# Side-chain replacements in a nanobody against a cytochrome c biogenesis protein

The target is a cytochrome c biogenesis protein from Betaproteobacteria, and the binder is a nanobody (VHH).

Target sequence: MNKLLMVMTTFPDAAKAQVAAEGIVAQRLGACVKQLAPCTSIYRWESNVESTQEVPLLIATSAACYAALEQYILTQHPYQVPEIVAWPLERALPAYADWVIQEAGGVSNV

Starting nanobody: AVQLQASGGGFVQPGGSLRLSCAASGFTISTYHMGWFRQAPGKEREFVSAISDDGGRTYYADSVKGRFTISRDNSKNTVYLQMNSLRAEDTATYYCAALRGRRFDTEEDYEYWGQGTQVTVSS

Here is the predicted structure of the unmutated complex.
Amino acid sequence: MNKLLMVMTTFPDAAKAQVAAEGIVAQRLGACVKQLAPCTSIYRWESNVESTQEVPLLIATSAACYAALEQYILTQHPYQVPEIVAWPLERALPAYADWVIQEAGGVSNV
Amino acid sequence: AVQLQASGGGFVQPGGSLRLSCAASGFTISTYHMGWFRQAPGKEREFVSAISDDGGRTYYADSVKGRFTISRDNSKNTVYLQMNSLRAEDTATYYCAALRGRRFDTEEDYEYWGQGTQVTVSS
């Protein structure tokens, strides 16, 4: 189970989010990318509390792909400090887990 | 006074190379992410490239990826833009700037701006 990760990152707009999502799947850095509805992010920056619209991506991937995925997101991300966080999937349907491992990194688990 | 002095522009033939420099005075760039923008006559200023304060991360506009390389030397308080494989559409005034906001690619997020250096790519 520690082979699977859910990775979250947020983009400033849907167009950039979509380009990144398509590239992640095309390069086999993630099996699936969910582009969520825009959210409002509230945070402090340079002593000011700011409120902005962001578009979250949820990326199903393998632990083996994480470093390459992170580097790819950094090439696509216009933020100086992009949110890129991951958590392990404690449980997953076995067939789904196998599919994610196969599609992220291309390593066969027969 | 805070200044960013861009230099290294000039006339160059298509396929040629130039290296731009941006020297800062009145502040230390080591705590700033730095960027390059360009503006052709009659066009809006557009993002070219940015580099993190420690140089570990670079970000490029799609139109220049693979041809331009941004770098920095914090000991010289200077940022560079190596421009290779230049094309006519690269003709513009090039500006360097220091980032305050979150976005590398948004000119409104930059607080200090250089006066620019002209790059002309023509036969």
């Amino acid at each position: 189970m520690n082979k699977l990760l859910m990775v979250m990152t947020t983009f400033p707009d849907a167009a950039k989010a979509q380009v990144a999502a398509e590239g992640i799947v095309a390069q086999r850095l993630g099996a699936c990318v969910k582009q969520l509805a825009p959210c409002t992010s509230i945070y402090r920056w340079e002593s000011n509390v700011e409120s902005t619209q962001e578009v979250p991506l949820l990326i199903a991937t393998s632990a083996a792909c994480y470093a390459a995925l992170e580097q790819y997101i950094l090439t696509q991300h216009p933020y100086q400090v992009p949110e890129i966080v991951a958590w392990p999937l404690e449980r997953a349907l076995p067939a789904y887990a196998d599919w994610v491992i196969q599609e992220a990194g291309g390593v066969s688990n027969v | 006074a805070v200044q960013l002095q861009a230099s290294g522009g000039g006339f160059v033939q298509p396929g040629g190379s130039l290296r731009l420099s941006c020297a800062a005075s009145g502040f230390t760039i080591s705590t700033y992410h730095m960027g390059w923008f360009r503006q052709a006559p009659g066009k809006e200023r557009e993002f070219v490239s940015a580099i993190s304060d420690d140089g570990g991360r670079t970000y490029y506009a799609d139109s220049v990826k693979g041809r331009f390389t941004i770098s920095r030397d914090n000991s010289k308080n200077t940022v560079y833009l190596q421009m290779n494989s230049l094309r006519a559409e690269d003709t513009a005034t090039y500006y360097c700037a220091a980032l305050r906001g979150r976005r590398f690619d948004t000119e409104e997020d930059y607080e200090y701006w250089g006066q620019g250096t002209q790059v002309t790519v023509s036969s």

The site centres on target residues L74 to P82, where a helix runs into a loop. It also takes in the target's strand residues Y43, W45, T52 and E54, loop residues P12, D13 and E46, and helix residue K16. Numbering is sequential along each chain and follows no antibody scheme.

All structures and binding outcomes here are computed predictions, and none comes from an experiment. Each candidate is built on the current lead, initially the starting nanobody, and every replacement is in the binder.

## Candidate 1: H33→S + R57→I + D105→I

H33 in CDR1 hydrogen-bonds to target Q80, and D105 in CDR3 forms a salt bridge with target K16. R57 in CDR2 hydrogen-bonds to the target backbone at L74, H77, Y79 and Q80.

Predicted affinity falls sharply, and no reliable binding pose emerges. Isoleucine side chains offer neither hydrogen bonds nor charge, a plausible cause, though the replacements cannot be judged separately.

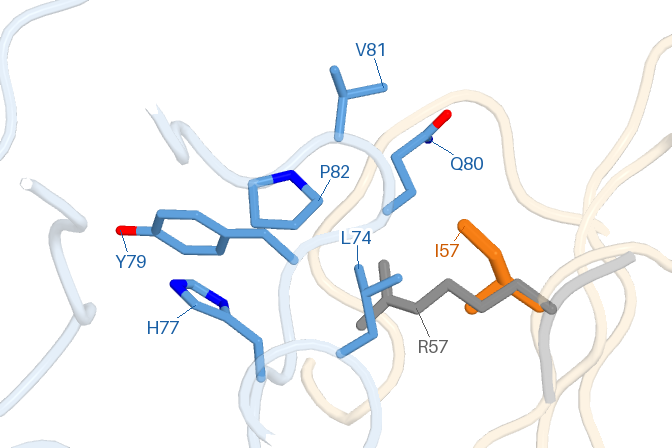
R57→I overlaid on the lead's pose, with the old side chain gray, the new one orange, and target residues including L74, H77, Y79 and Q80 blue. These views use one predicted model apiece and draw its polar contacts as dashes; the text goes by what most predictions agree on, which may be fewer bonds.

## Candidate 2: Y59→N + R100→N + R103→L

Y59 in CDR2 lies against target T75 through P78. In CDR3, R100 grazes target W45, E46 and Q80, while R103 rests on target P12 and Y79.

Predicted binding is greatly reduced, leaving the nanobody's placement uncertain. The loss of an aromatic surface, of positive charge, or of both may be responsible.

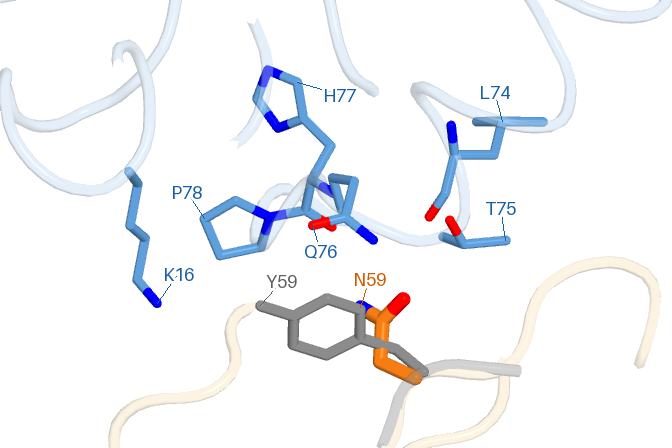
Y59→N overlaid on the lead's pose, beside target K16 and L74 through P78.

## Candidate 3: R57→K

Besides bonding to the target backbone, R57 leans on target L74 and P82.

With lysine, predicted affinity is lower. K57 still bonds to the backbone of target L74, H77 and Y79, but loses the Q80 bond and the packing, and binder Y59 loses contact with target T75. In this background, a single amine apparently covers the loop less well than arginine's broad guanidinium group.

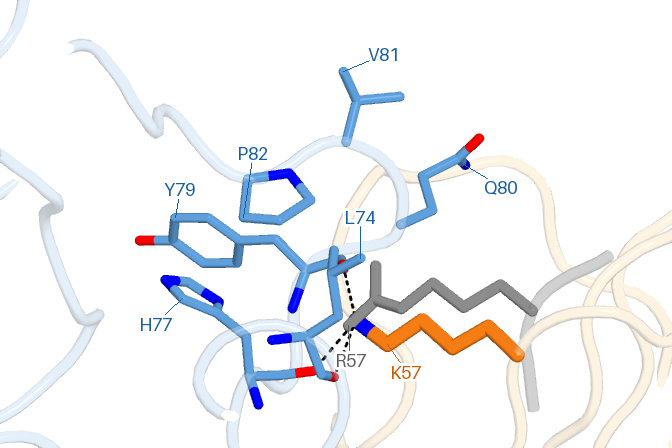
R57→K among target L74, H77 and Y79 through P82.

## Candidate 4: H33→M + T106→V + E111→D

H33 both packs against and hydrogen-bonds to target Q80. T106 and E111 in CDR3 make no lasting target contact.

This set is expected to reduce affinity severely, and it yields no dependable complex. Methionine may fit poorly beside target Q80, but an indirect effect on the shape of CDR3 is also possible.

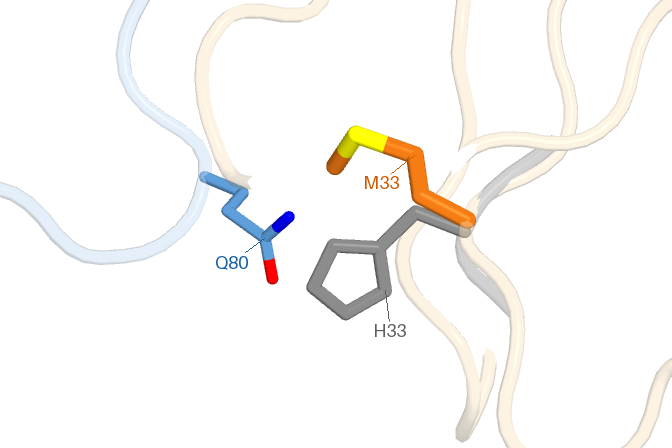
H33→M overlaid on the lead's pose, next to target Q80.

## Candidate 5: R57→K + R102→K + D105→S

R57 holds the target backbone, and D105 pairs with target K16. R102 in CDR3 nestles against target Y43, W45 and Y79, hydrogen-bonds to Y43, forms a salt bridge with E54, and pairs its backbone with that of Q80.

Predicted affinity drops steeply, with no trustworthy pose. Lysine keeps the charge at 102 but lacks the flat guanidinium that suits aromatic neighbours, which may add to the cost of R57→K and of removing the charge at 105.

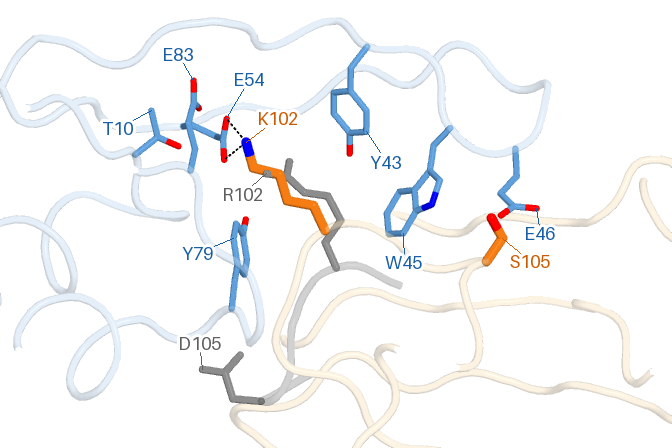
R102→K + D105→S, with target residues including Y43, W45, E54 and Y79.

## Candidate 6: Y59→V + L99→Q + R102→V

Y59 covers target T75 through P78, L99 in CDR3 touches target Q80, and R102 engages the target's aromatic cluster and E54.

Predicted binding is much reduced, and the binding geometry is unresolved. Short, uncharged valine probably cannot do the work of R102, although the other replacements may contribute. The starting nanobody remains the current lead.

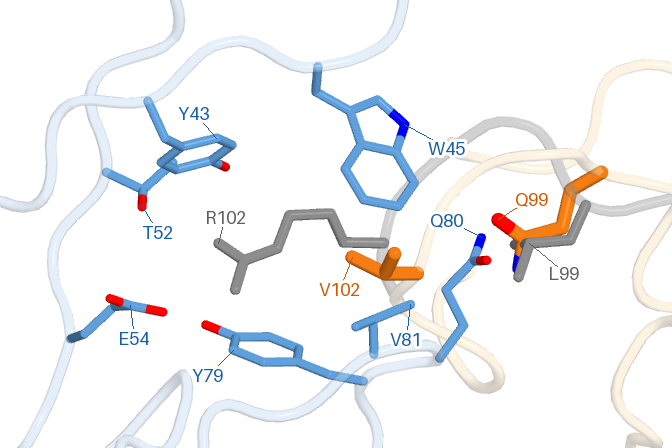
R102→V + L99→Q overlaid on the lead's pose, near target Y43, W45, E54, Y79 and Q80.

## Candidate 7: T28→S + T31→I + H33→A

All three positions are in CDR1. Neither threonine has a stable target contact, whereas H33 bonds to and presses against target Q80.

Predicted affinity rises, and this becomes the current lead. S28 and I31 stay off the interface, A33 only brushes target Q80, and binder R103 loses its contact with target P12. These contacts do not explain the gain. Alanine may relieve crowding around Q80, but its effect is not isolated.

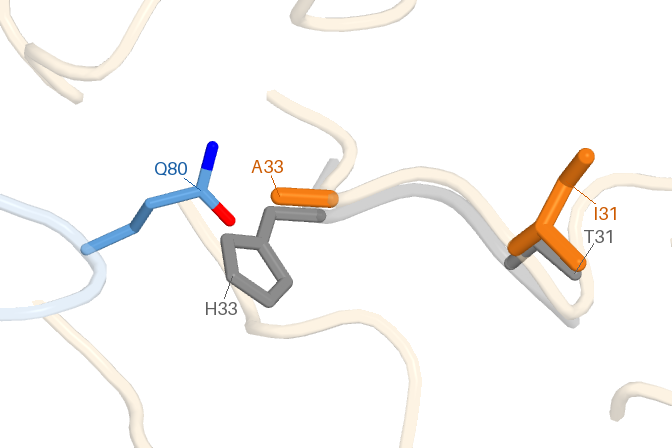
H33→A + T31→I, shown with target Q80.

## Candidate 8: R100→F + F104→L + D105→K

In the current lead, the backbone of R100 hydrogen-bonds to target W45, and D105 pairs with target K16. F104 in CDR3 lies over target P78, Y79 and Q80, bonding backbone to backbone with P78.

Predicted affinity is far lower, and no pose is convincing. Lysine at 105 would face the like charge of target K16, a reasonable suspect, though not a proven one.

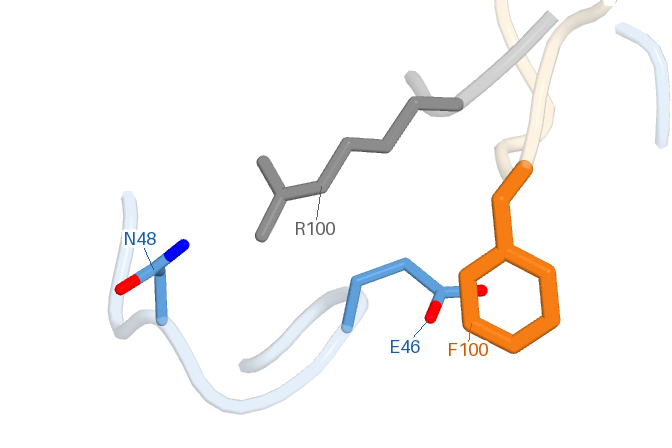
R100→F overlaid on the lead's pose, near target E46 and N48.

## Candidate 9: R57→K + F104→L + T106→V

R57 bonds to the target backbone and touches L74, F104 covers target P78 through Q80, and T106 has no regular partner.

Predicted binding is essentially unchanged, so the current lead stays. K57 keeps the packing on target L74 and the bonds to H77 and Y79, while L104 reproduces phenylalanine's contacts. Binder A33 and S52 now meet target Q80, and R100 forms a salt bridge with target E46, perhaps offsetting the bonds lost at 57.

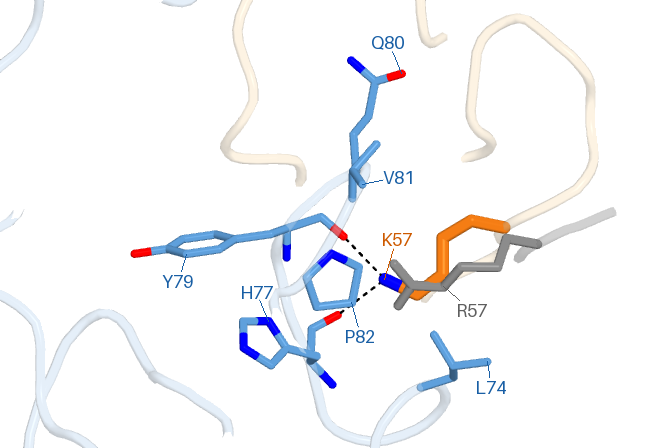
R57→K beside target L74, H77, Y79 and Q80.

## Candidate 10: A33→N + L99→S + F104→L

Target Q80 is grazed by A33 and packed against by L99 and F104.

Predicted affinity holds about level, and the set is not kept. N33 hydrogen-bonds to target Q80, S99 leaves the interface, and L104 preserves the old contacts. Binder R100 pairs with target E46 and D105 touches target P78, but G101 loses its backbone bond to target Q80. The gains and losses may cancel.

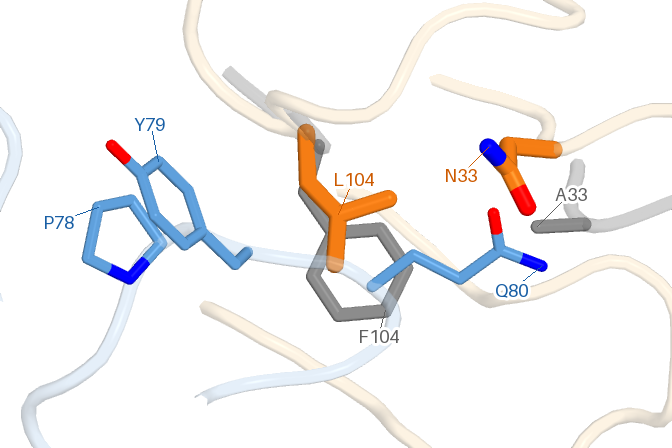
F104→L + A33→N around target P78, Y79 and Q80.

## Candidate 11: A33→H + R57→Y + F104→S

A33 skims target Q80, R57 bonds along the target backbone, and F104 covers target P78 through Q80.

Predicted binding is strongly reduced, with no well-defined complex. Tyrosine probably cannot reproduce arginine's bonding, and serine gives up hydrophobic surface. Restoring H33 may also undo some of the earlier gain.

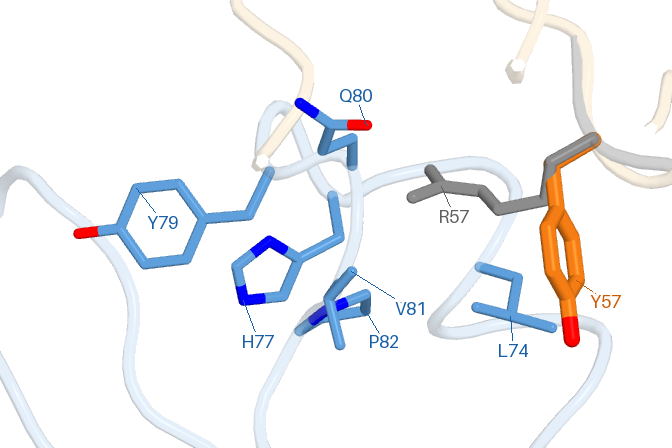
R57→Y overlaid on the lead's pose, among target L74, H77 and Y79 through P82.

## Candidate 12: F104→L

F104 rests on target P78, Y79 and Q80 and shares a backbone hydrogen bond with P78.

Leucine leaves predicted affinity about the same and is not carried forward. All those contacts persist, and binder A33 settles against target Q80. An aliphatic side chain seems to serve this patch as well as a ring.

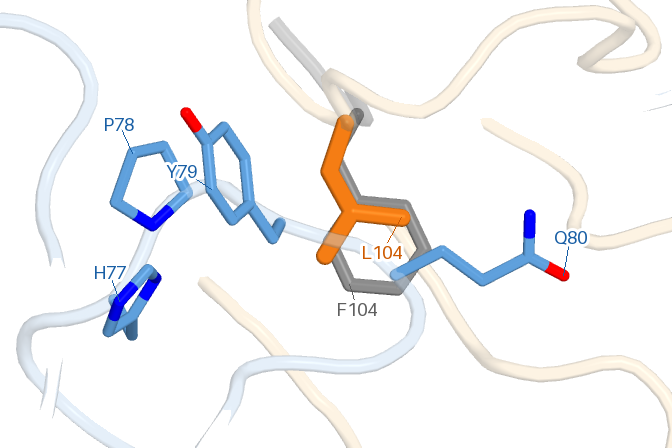
F104→L against target H77 through Q80.

## Candidate 13: Y59→L

In the current lead, Y59 sits against target H77 and P78.

Predicted binding is effectively unchanged, and tyrosine stays. L59 touches target Q76 instead, suggesting that a sizeable hydrophobic residue can find alternative packing here.

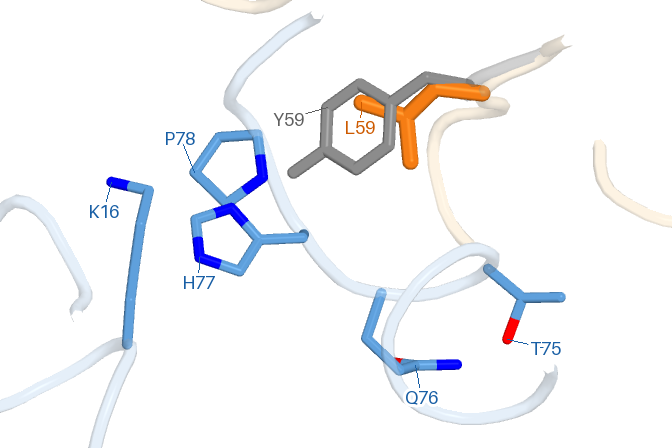
Y59→L near target K16 and T75 through P78.

## Candidate 14: L99→Q + R100→H + G101→H

L99 contacts target Q80, while the backbones of R100 and G101 bond to target W45 and Q80, respectively.

There is no clear change in predicted affinity, and the current lead stands. H101 keeps its backbone bond, but Q99 and H100 make only glancing contact. Binder framework residue K65 bonds to the backbone of target T75, and R103 reaches target P12 and D13, possibly compensating for the lost W45 bond.

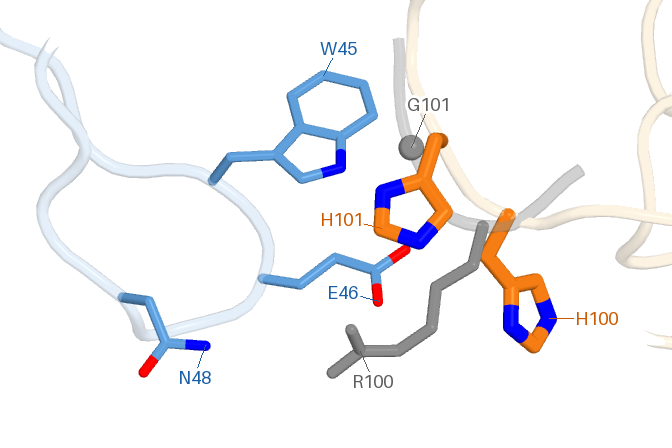
G101→H + R100→H beside target W45, E46 and N48.

## Candidate 15: L99→S

The nonpolar side chain of L99 packs against the polar target residue Q80.

Predicted binding is improved, and S99 enters the current lead. Serine has no persistent target contact, yet binder K65 bonds to the backbone of target T75, and R103 gains packing on target P12 and a salt bridge with D13. The benefit is probably indirect, with a smaller residue letting the nanobody seat differently. Similar contacts appear in candidate 14 without a gain, so they are only a partial explanation.

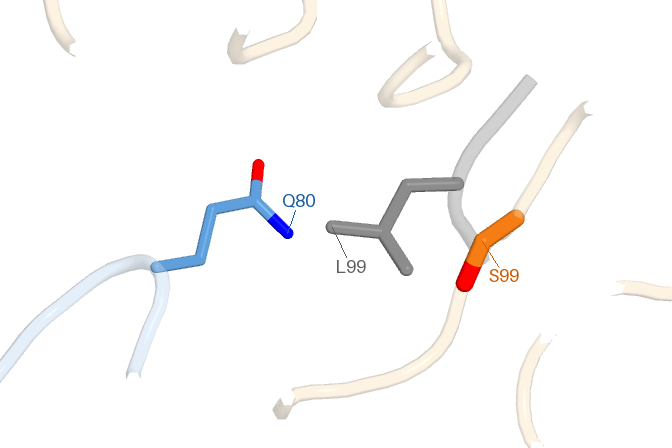
L99→S, shown with target Q80.

## Candidate 16: D53→K + R57→K + F104→L

D53 in CDR2 scarcely reaches target Q80. R57 bonds to the backbone of target L74, H77 and Y79, and F104 covers target P78 through Q80.

The combination is expected to enhance affinity and becomes the current lead. K53 forms a salt bridge with target E46, and its backbone bonds to Q80. K57 loses the bond to target L74, while L104 keeps the earlier contacts. Binder Y59 gains target T75, and R103 releases target P12 and D13.

Reversing the charge near target E46 is the likeliest benefit, since neither other replacement helps alone in earlier leads, but D53→K is not tested by itself.

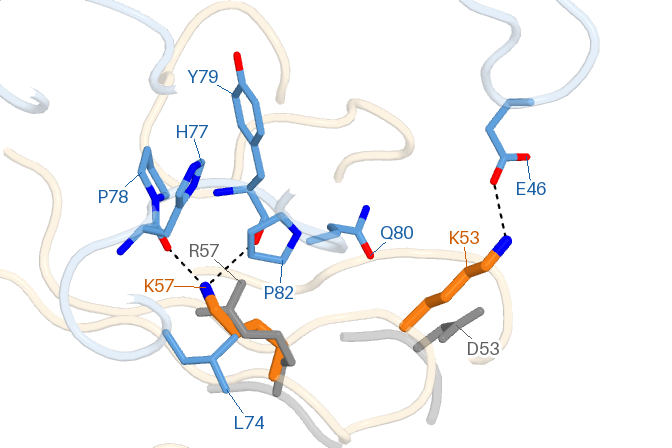
R57→K + D53→K, with target E46, L74 and H77 through Q80.

## Candidate 17: R103→S

R103 now rests only on target Y79.

Predicted affinity is about unchanged, and arginine is retained. Serine also touches Y79, so this contact apparently needs neither a long side chain nor a charge.

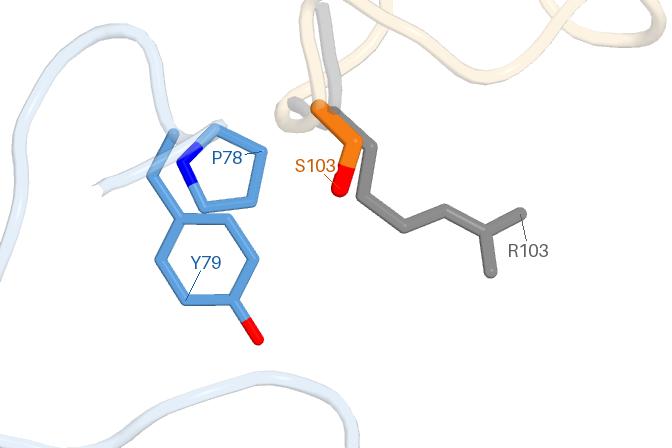
R103→S beside target P78 and Y79.

## Candidate 18: D54→N + G101→A

Binder D54 in CDR2 has no consistent target contact, and G101 bonds through its backbone to target Q80.

Predicted affinity is higher, and both replacements are kept. N54 remains off the interface, and A101 retains the bond. Binder Y59 trades its contact with target T75 for a hydrogen bond to K16, and R103 recovers target P12 and D13. Alanine may stiffen CDR3, or removing a negative charge may suit the site's acidic residues. This candidate cannot separate the two.

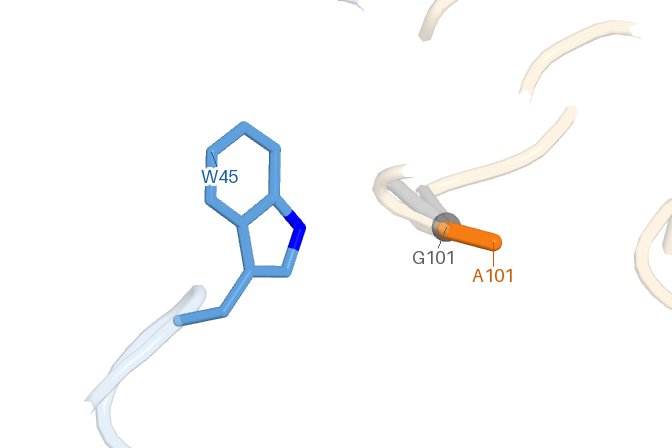
G101→A next to target W45.

## The resulting design and what the target wants

Candidate 18 is the best design overall, with predicted binding far better than that of the starting nanobody and a confidently modelled interface. It carries T28→S + T31→I + H33→A + D53→K + D54→N + R57→K + L99→S + G101→A + F104→L.

Final sequence: AVQLQASGGGFVQPGGSLRLSCAASGFSISIYAMGWFRQAPGKEREFVSAISKNGGKTYYADSVKGRFTISRDNSKNTVYLQMNSLRAEDTATYYCAASRARRLDTEEDYEYWGQGTQVTVSS

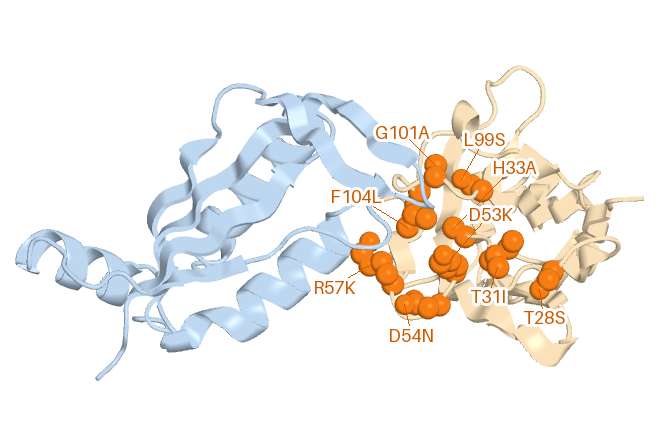
The whole final complex, with the target pale blue, the binder pale orange, and side chains that differ from the start as orange spheres.

The predictions favor a binder that grips the target's H77 to Q80 loop through backbone hydrogen bonds and close packing. Every lead has arginine at binder position 102, against target Y43, W45, Y79 and E54, although it is only ever replaced alongside other residues. Position 104 takes a hydrophobic phenylalanine or leucine, and 59 a tyrosine or leucine. Position 57 suits a long, positive hydrogen-bond donor: arginine does better in the direct comparison, but lysine is tolerated in later combinations.

Around this core, the predictions favor serine at 99 and, on evidence from combined replacements, alanine at 33 and 101. Complementary charges line the edge, with binder K53 facing target E46 and binder D105 facing target K16. Position 103 appears more permissive.

They disfavor combinations that remove R102, put an uncharged residue at 57, take the negative charge from 105, or shrink 59 or 104 to a small side chain. The set containing methionine at 33 also fares badly. Because each of these large predicted losses involves several replacements, they mark changes to avoid without assigning the loss to any single one.